# Fitting a nanobody to a PqqD family protein

Let's begin with a tyrosine. It sits on a strand of our target, a PqqD family protein from Pseudomonadota, and offers both an aromatic ring to lean against and a hydroxyl for hydrogen bonding.

Here is the target: MLTLNSHVFQAEEVFVSEIDGELVMMSTENGAYYNLDPIGTDVWNRIAEPTEVEGLCRALSAEYDADPDIIRRDVLALLDRMAEKGLIGVRPQDVSSAQPA

And here is our starting nanobody: QVQLQESGGGLVQAGGSLRLSCAASGRTSSIIIIGWFRKAPGKEREFVAAIILRDGNTYYADSVKGRFAFSRDNAKNTVYLQMNSLKPEDTAVYYCVAFPKSDGGSLSLDENSYWGQGTQVTVSS

Predicted complex (target, then binder):
């Protein structure tokens, strides 16, 4: 399960093309096709490099003038679905900067 | 709304060639990707190749790269998959698949796709 402290990044086995602000994604590993709406596409584009989920959510909240709690919820749900399909990678928090719970 | 008709399958000796055809009809203007998948007995469905129609970029599974190639005839709304240097492990039912543009964000396997009936390819050793 992803958390706000997780780092996410685009998986390498995904071919993409952008059509009219929406992303079309082909996973050769899954043998399947997926697409994202414009907001989901923005999320995808922001994680080309490993990105902390909370920082991503802050940037999106500022851009879309939306309730930050709704942004965090919806972004986490989207990223969870993408991780389940192997479209993104998840890196745990850097252990050199992490605090044990 | 989109119908796909595959043809060109058959029986061929190892090392031989076949050309598969996929003819699209219906509301074809919304199609953005045409691909080929294959299903062999006892194996999961496997991606073979895809072409993105807007830019013509092609993608191939590693197992077929260098042996299979796309071409298309836009006047006939038809894509072709040239299969060379065929091996017994290429034996499968080959499905043409069309992926249309979605109206909204949906991350879902196969929900927005049209599949052909399949054409059998059998490669004898």
């Amino acid at each position: 399960m992803l958390t706000l402290n997780s780092h996410v990044f685009q998986a390498e086995e995904v071919f993409v093309s952008e059509i009219d602000g929406e992303l079309v994604m082909m996973s050769t590993e899954n043998g399947a096709y997926y697409n994202l709406d414009p907001i989901g596409t923005d999320v995808w584009n922001r994680i080309a490099e490993p990105t902390e989920v909370e920082g991503l959510c802050r940037a999106l909240s500022a851009e879309y003038d939306a309730d930050p709690d709704i942004i965090r919820r919806d972004v986490l749900a989207l990223l969870d679905r993408m991780a389940e399909k192997g479209l993104i990678g998840v890196r745990p928090q850097d252990v050199s900067s992490a605090q044990p719970a | 709304q989109v119908q796909l008709q595959e043809s060109g399958g058959g029986l061929v000796q190892a090392g031989g060639s076949l050309r598969l055809s996929c003819a699209a009809s219906g509301r074809t203007s919304s199609i953005i990707i045409i691909g080929w998948f294959r299903k062999a007995p006892g194996k999961e469905r496997e991606f073979v190749a895809a072409i993105i129609l807007r830019d013509g970029n092609t993608y191939y599974a590693d197992s077929v790269k260098g042996r299979f190639a796309f071409s298309r005839d836009n006047a006939k709304n038809t894509v072709y998959l040239q299969m060379n240097s065929l091996k017994p492990e290429d034996t499968a039912v080959y499905y043409c698949v069309a992926f249309p543009k979605s109206d909204g964000g949906s991350l879902s396997l196969d929900e927005n796709s049209y599949w052909g009936q399949g054409t059998q390819v059998t490669v004898s050793s």

We number sequentially along each chain, without an antibody scheme, so the target's tyrosine is Y33. Every structure and binding effect here is a computational prediction, not a measurement. Each design is built from the best design so far and compared with it.

## 1. F99H

We start in CDR3, where binder F99 rests against target M26 and Y33. Applied to this binder, F99H is predicted to be beneficial for binding, so we keep it.

Histidine lies along target Y33, Y34 and N35 and hydrogen-bonds to N35, while binder G35 and R45 gain hydrogen bonds to target Y33 and G31, respectively. A ring with polar atoms probably suits this partly polar strand.

## 2. S106G/S113N

Both serines are in CDR3: S106 grazes target D37 and I39, and S113 grazes target Y33. The S106G/S113N variant is predicted to be much the stronger binder, and both changes stay.

The glycine's backbone hydrogen-bonds to target D37. The asparagine settles against target Y33 and bonds to its backbone, and binder A49 also gains a bond to Y33. Flexibility or a longer polar reach could be responsible.

## 3. L107F/S108G

In CDR3, L107 nestles among the target's helical I39, D74, V75 and L78, while S108 skims target N35, L36 and L78. L107F/S108G compromises predicted affinity, so we leave it.

Yet phenylalanine additionally reaches target V43, and both new residues form backbone hydrogen bonds with target D37, although binder G106 loses its own. The contacts don't explain this setback.

## 4. G35F/D55N

CDR1's G35 hydrogen-bonds through its backbone to target Y33, and CDR2's D55 brushes target S17 and I19. Under G35F/D55N, predicted binding is severely impaired.

No reliable bound arrangement emerges, so we have no contacts to read. A ring replacing glycine may crowd the target's tyrosine, but this pair cannot assign blame.

## 5. A50I/S108H

A50, in CDR2, sits against target M26 and Y33; CDR3's S108 is only lightly engaged with target N35, L36 and L78. We expect A50I/S108H to be strongly detrimental to binding.

Histidine remains as peripheral as serine. Isoleucine loses target M26, as does binder Y59, while binder F47 leaves target T28 and binder G35 loses its bond to target Y33. Perhaps the branched side chain pries a close fit apart.

## 6. Y59N/D110E

CDR2's Y59 leans on target F15 and M26. CDR3's D110 lies against target N35, their backbones hydrogen-bonded. The Y59N/D110E variant is modelled as a far weaker binder.

Asparagine gives up target F15, and glutamate retains only the backbone bond. The salt bridge from binder E111 to target R81 disappears too. Either lost aromatic surface or a disturbed CDR3 could account for this.

## 7. I52T

Binder I52, in CDR2, meets target I19. The I52T change leaves predicted affinity about the same, and we stay with isoleucine.

Threonine still meets I19, though binder A49 loses its bond to target Y33. A smaller branched side chain apparently suffices here.

## 8. S108E/D110N

Back in CDR3, S108 skirts target N35, L36 and L78, and D110 pairs its backbone with target N35. Binding under S108E/D110N is predicted to improve, and we carry both forward.

Glutamate stays on the margin. Asparagine keeps the backbone pairing and adds a side-chain hydrogen bond to N35. Binder H99 gains bonds to the backbones of target Y33 and N35, while binder G106 loses its bond to target D37. The richer network around N35 is the likely benefit, though neither change is isolated.

## 9. I34M/R54A/N57S/P100V

CDR2's R54 contacts target I19 and forms a salt bridge with target D20. CDR1's I34 grazes target Y33, CDR3's P100 grazes target N35, and CDR2's N57 has no lasting partner. Together, I34M/R54A/N57S/P100V is predicted to benefit binding and becomes the best design so far.

Notice that the salt bridge is gone, and binder I32 leaves target V24. Alanine only brushes target I19, methionine only brushes target Y33, and serine and valine hold no steady contact. Nothing in these contacts explains the gain.

## 10. G106S

CDR3's G106 now makes only glancing contact with target D37. The G106S variant, restoring the original serine, is computed to be neither stronger nor weaker, so glycine stays.

Serine hydrogen-bonds to D37 while binder L107 loses target L78, possibly an even trade. This hints that S113N drove the gain in design 2, although the background has since changed.

## 11. Y59S/V97L

Y59 in CDR2 covers target F15 and M26, and V97 in CDR3 touches target Y33. Y59S/V97L sharply compromises predicted affinity.

Leucine keeps Y33 and adds target A32, but serine scarcely reaches either of the ring's former partners. Losing that hydrophobic cover seems the likelier cause, though leucine could also crowd the site.

## 12. G106M/L107P

In CDR3, G106 hovers beside target D37, and L107 occupies the patch formed by target I39, D74, V75 and L78. Modelled binding under G106M/L107P is greatly impaired.

Methionine rests on D37, but proline abandons the patch and merely skims target R81. Binder E108 engages D37 and comes near the like charge of target D74. A lost hydrophobic anchor, a constrained loop and repulsion may all contribute.

## 13. G35F

CDR1's G35, now just brushing target Y33, is changed alone. Applied to this binder, G35F is predicted to be highly detrimental to binding.

Again the binder cannot be placed with confidence. This change alone is enough to give an outcome like design 4's, probably because there is no room for a ring so close to the target's tyrosine.

## 14. Y59I/H99I

CDR2's Y59 contacts target F15 and M26. CDR3's H99 runs along target Y33, Y34 and N35, hydrogen-bonding to Y33 and N35. The Y59I/H99I variant is expected to be a much weaker binder.

Binder I59 keeps both partners, whereas binder I99 holds the target's tyrosines but loses N35 and every hydrogen bond. That polar loss is a plausible cause, although isoleucine may also be a poor substitute for the ring at 59.

## 15. N110I

CDR3's N110 lies against target N35, bonding through both backbone and side chain. N110I compromises predicted affinity.

Isoleucine preserves the contact and the backbone pairing, but its side chain cannot hydrogen-bond. Elsewhere, binder G106 regains its bond to target D37, and binder L107 loses target V75. With just one change, we can reasonably infer that the amide matters.

## 16. I52L/Y59I

Within CDR2, I52 spans target I19 and V24, and Y59 spans target F15 and M26. Under I52L/Y59I, computed binding is badly impaired.

Leucine keeps only I19, and the new isoleucine only M26. Binder F47 also parts from target F15. Hydrophobicity alone seems insufficient on these strands; shape probably counts too.

## 17. I33F/I52Y

CDR1's I33 touches target V24 and Y33, while CDR2's I52 touches target I19 and V24. I33F/I52Y is predicted to be very detrimental to binding.

Phenylalanine keeps the same partners, but the new tyrosine loses V24. Despite some new framework contacts, binder A50 loses target M26 and binder Y59 loses target F15. The larger rings may shift CDR2 out of place.

## 18. M34Q/G106A/L109I/N113S

CDR1's M34 grazes target Y33, and CDR3's G106 grazes target D37. Binder L109 sits among target Y34, L36, R81, M82 and L87, and binder N113 lies against target Y33, bonded to its backbone. The M34Q/G106A/L109I/N113S variant is predicted to be by far the weaker binder.

Glutamine and alanine remain marginal. Isoleucine trades target M82 and L87 for L78 and K85, and serine loses the backbone bond. I suspect these last two changes, but we cannot separate their effects.

## The design we end with

The best overall is design 9, predicted to bind far better than the start. It carries I34M/R54A/N57S/F99H/P100V/S106G/S108E/D110N/S113N.

Here is its sequence: QVQLQESGGGLVQAGGSLRLSCAASGRTSSIIIMGWFRKAPGKEREFVAAIILADGSTYYADSVKGRFAFSRDNAKNTVYLQMNSLKPEDTAVYYCVAHVKSDGGGLELNENNYWGQGTQVTVSS

Here are the changes in close-up, followed by the whole complex.

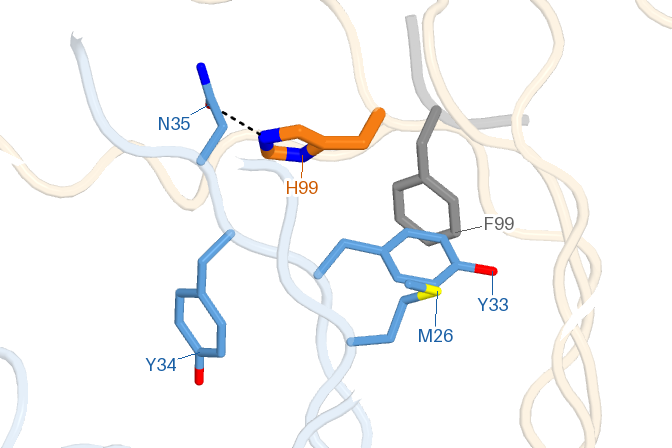
F99H beside target M26, Y33, Y34 and N35, with the old side chain gray, the new one orange and target residues blue. Throughout, dashed lines are the polar contacts of just the one model drawn; the text counts only contacts that most of the models share.



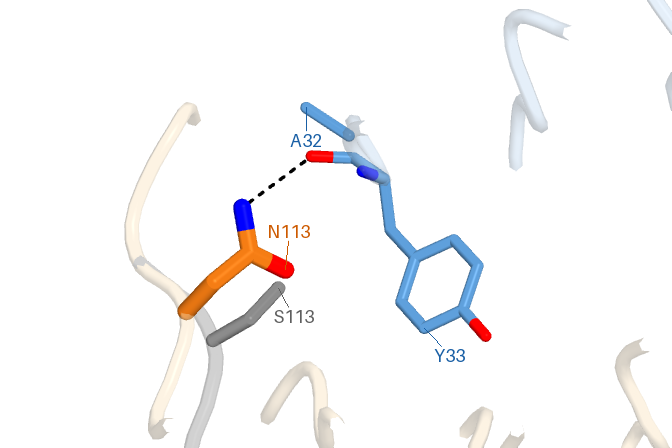
S113N beside target A32 and Y33.



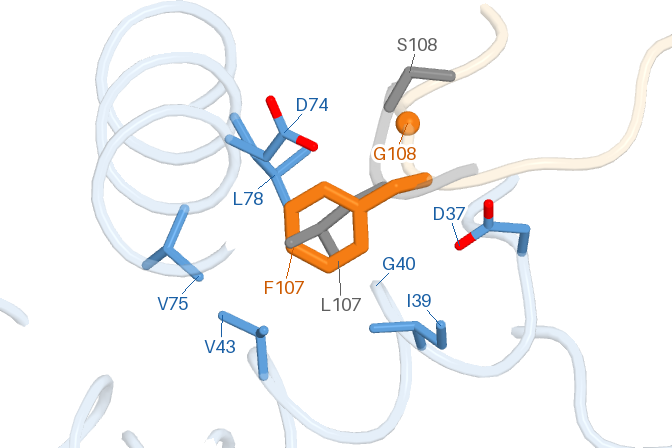
L107F/S108G with target D37, I39, V43, D74, V75 and L78.



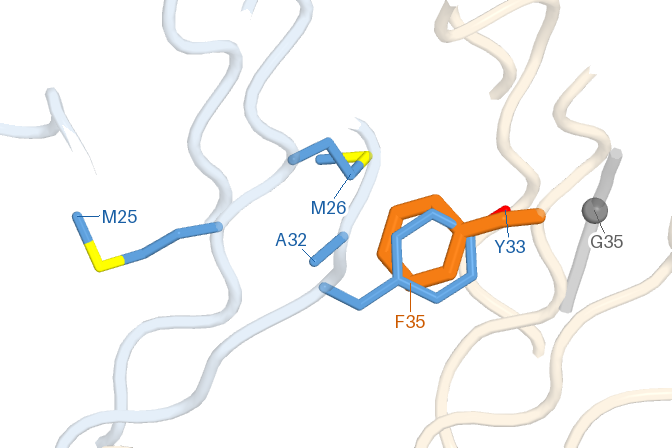
G35F laid onto the earlier design's pose, near target M26 and Y33.



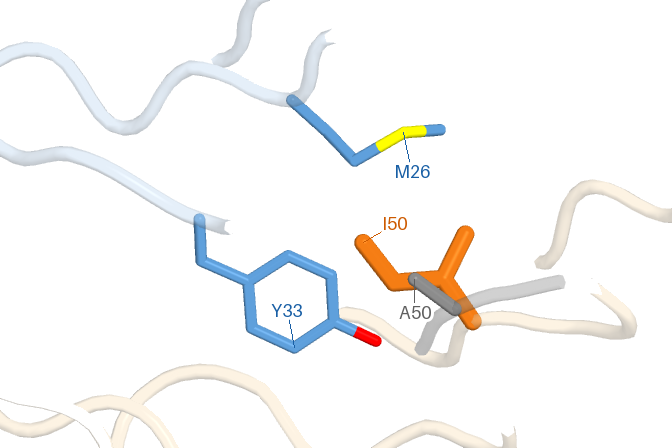
A50I beside target M26 and Y33.



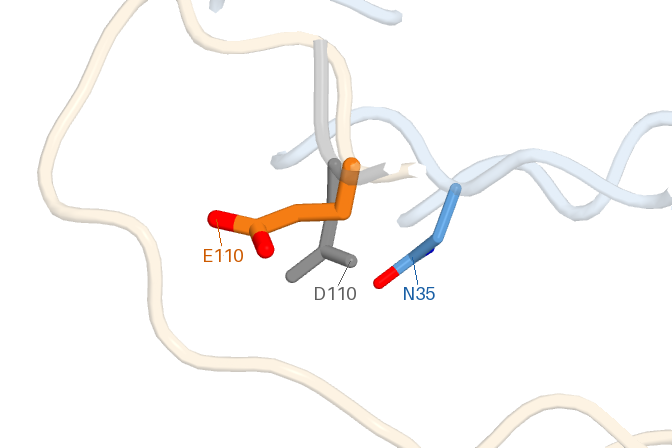
D110E beside target N35.



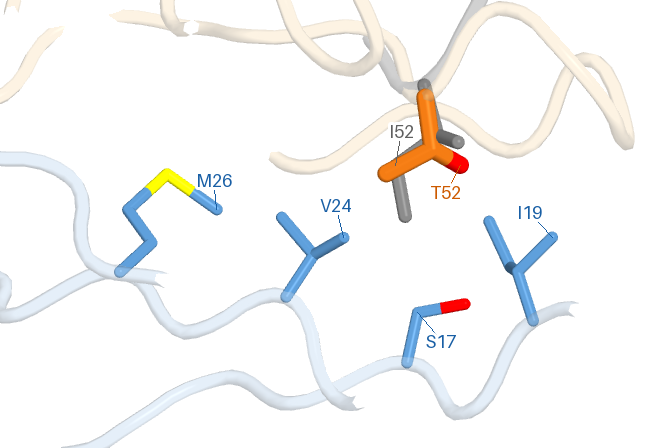
I52T with target S17, I19, V24 and M26.



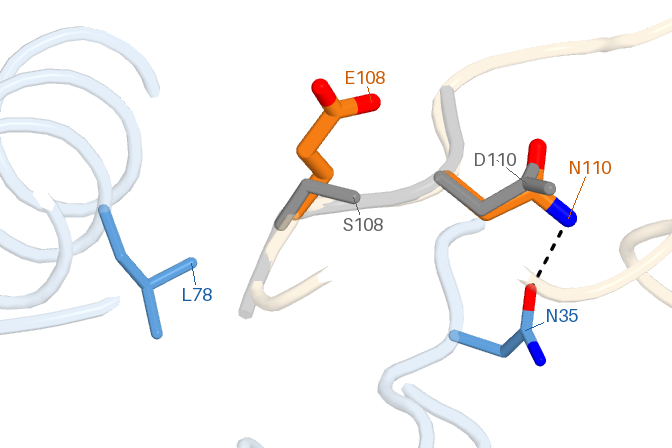
S108E/D110N with target N35 and L78.



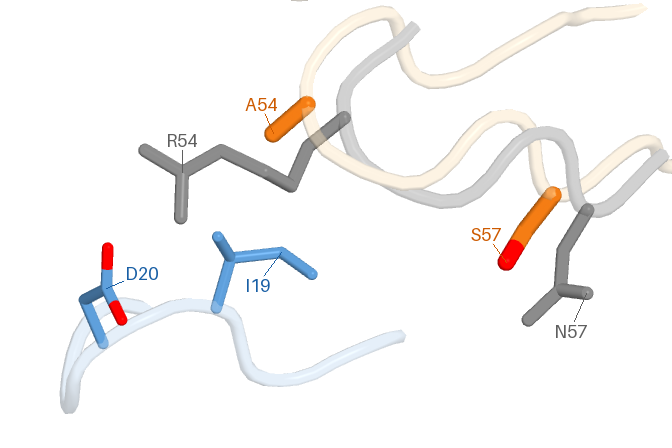
R54A/N57S with target I19 and D20.



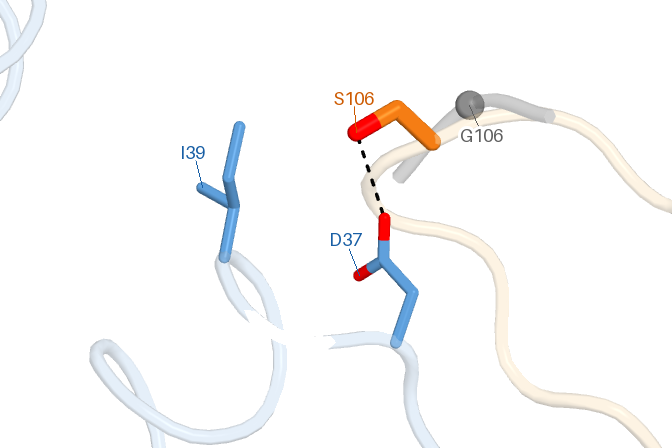
G106S beside target D37 and I39.



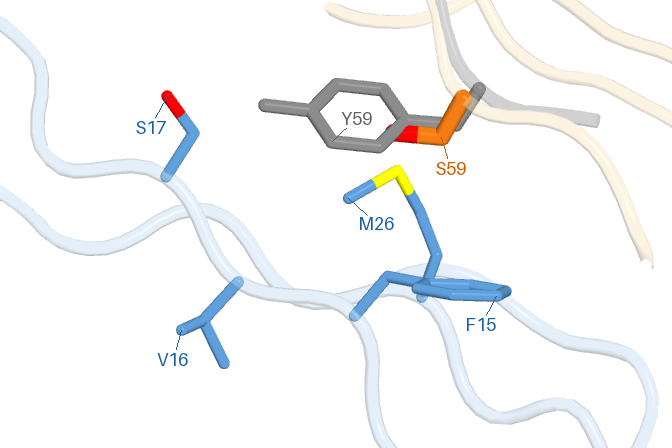
Y59S with target F15, V16, S17 and M26.



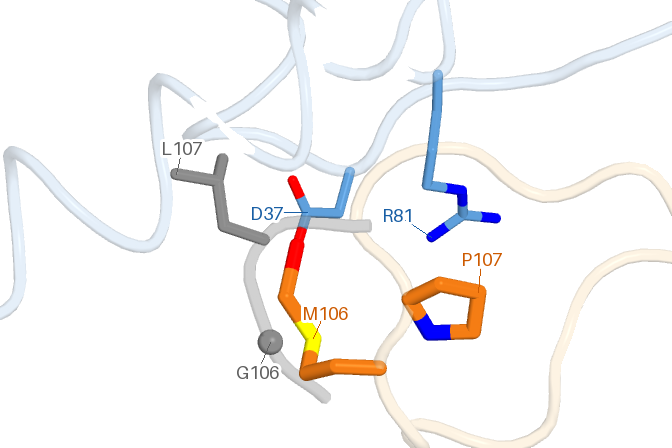
G106M/L107P near target D37 and R81, with the old binder laid onto the new pose.



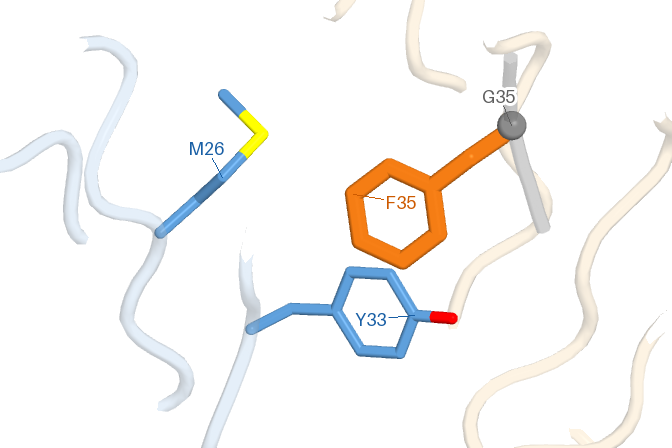
G35F with target M26 and Y33.



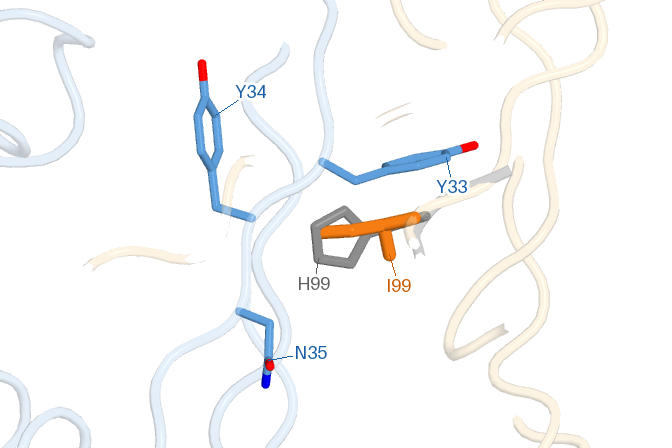
H99I beside target Y33, Y34 and N35.



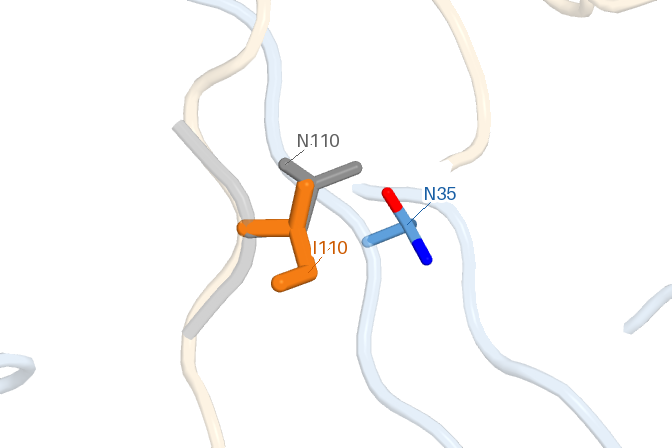
N110I beside target N35.



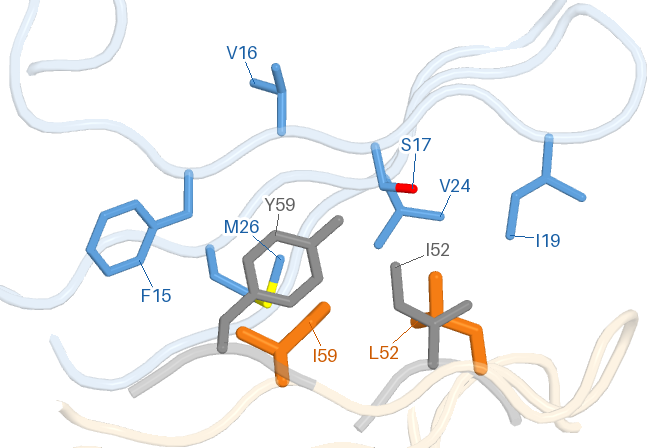
I52L/Y59I with target F15, I19, V24 and M26.



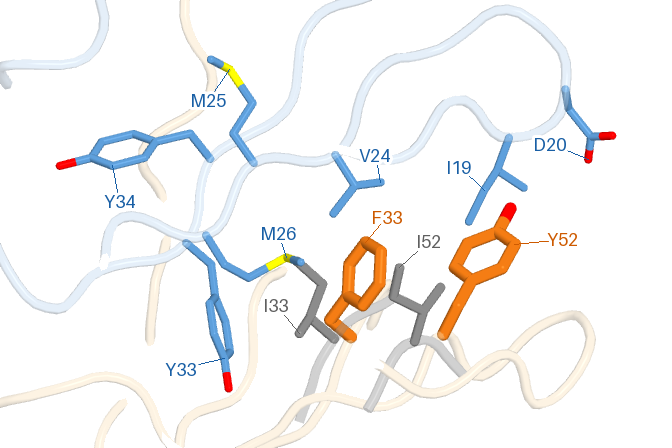
I33F/I52Y with target I19, V24, M26 and Y33.



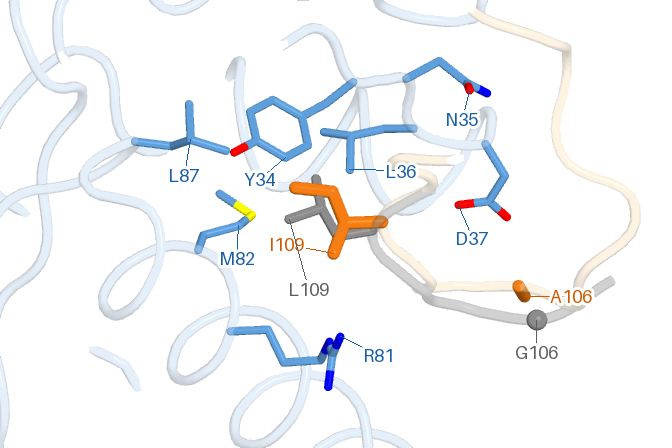
G106A/L109I with target Y34, L36, D37, R81, M82 and L87.



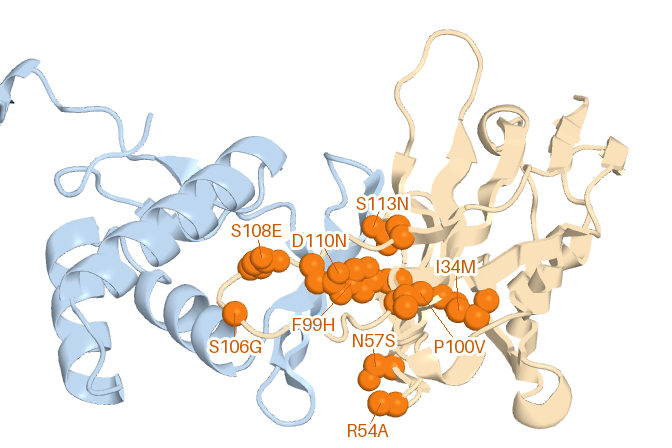
The final complex, target pale blue and binder pale orange, with side chains that differ from the start as orange spheres.

So what does this target want? Along its Y33 to N35 strand, the predictions favor hydrogen-bonding side chains: binder H99, N110 and probably N113. Close to target Y33, they favor small residues, binder G35 and probably A50.

On either side they favor fitted hydrophobic surfaces, though the evidence comes from combined changes. Binder Y59 covers target F15 and M26, binder I33 and I52 meet the strands, with threonine tolerated at 52, and binder L107 and L109 engage the helices. Nearby, binder E111 pairs with the charges of target R81 and K85.

The predictions argue against bulk around the target's tyrosine, against giving up the binder's ring at 59 or leucine at 107, and against putting plain hydrocarbon where the binder hydrogen-bonds to target N35.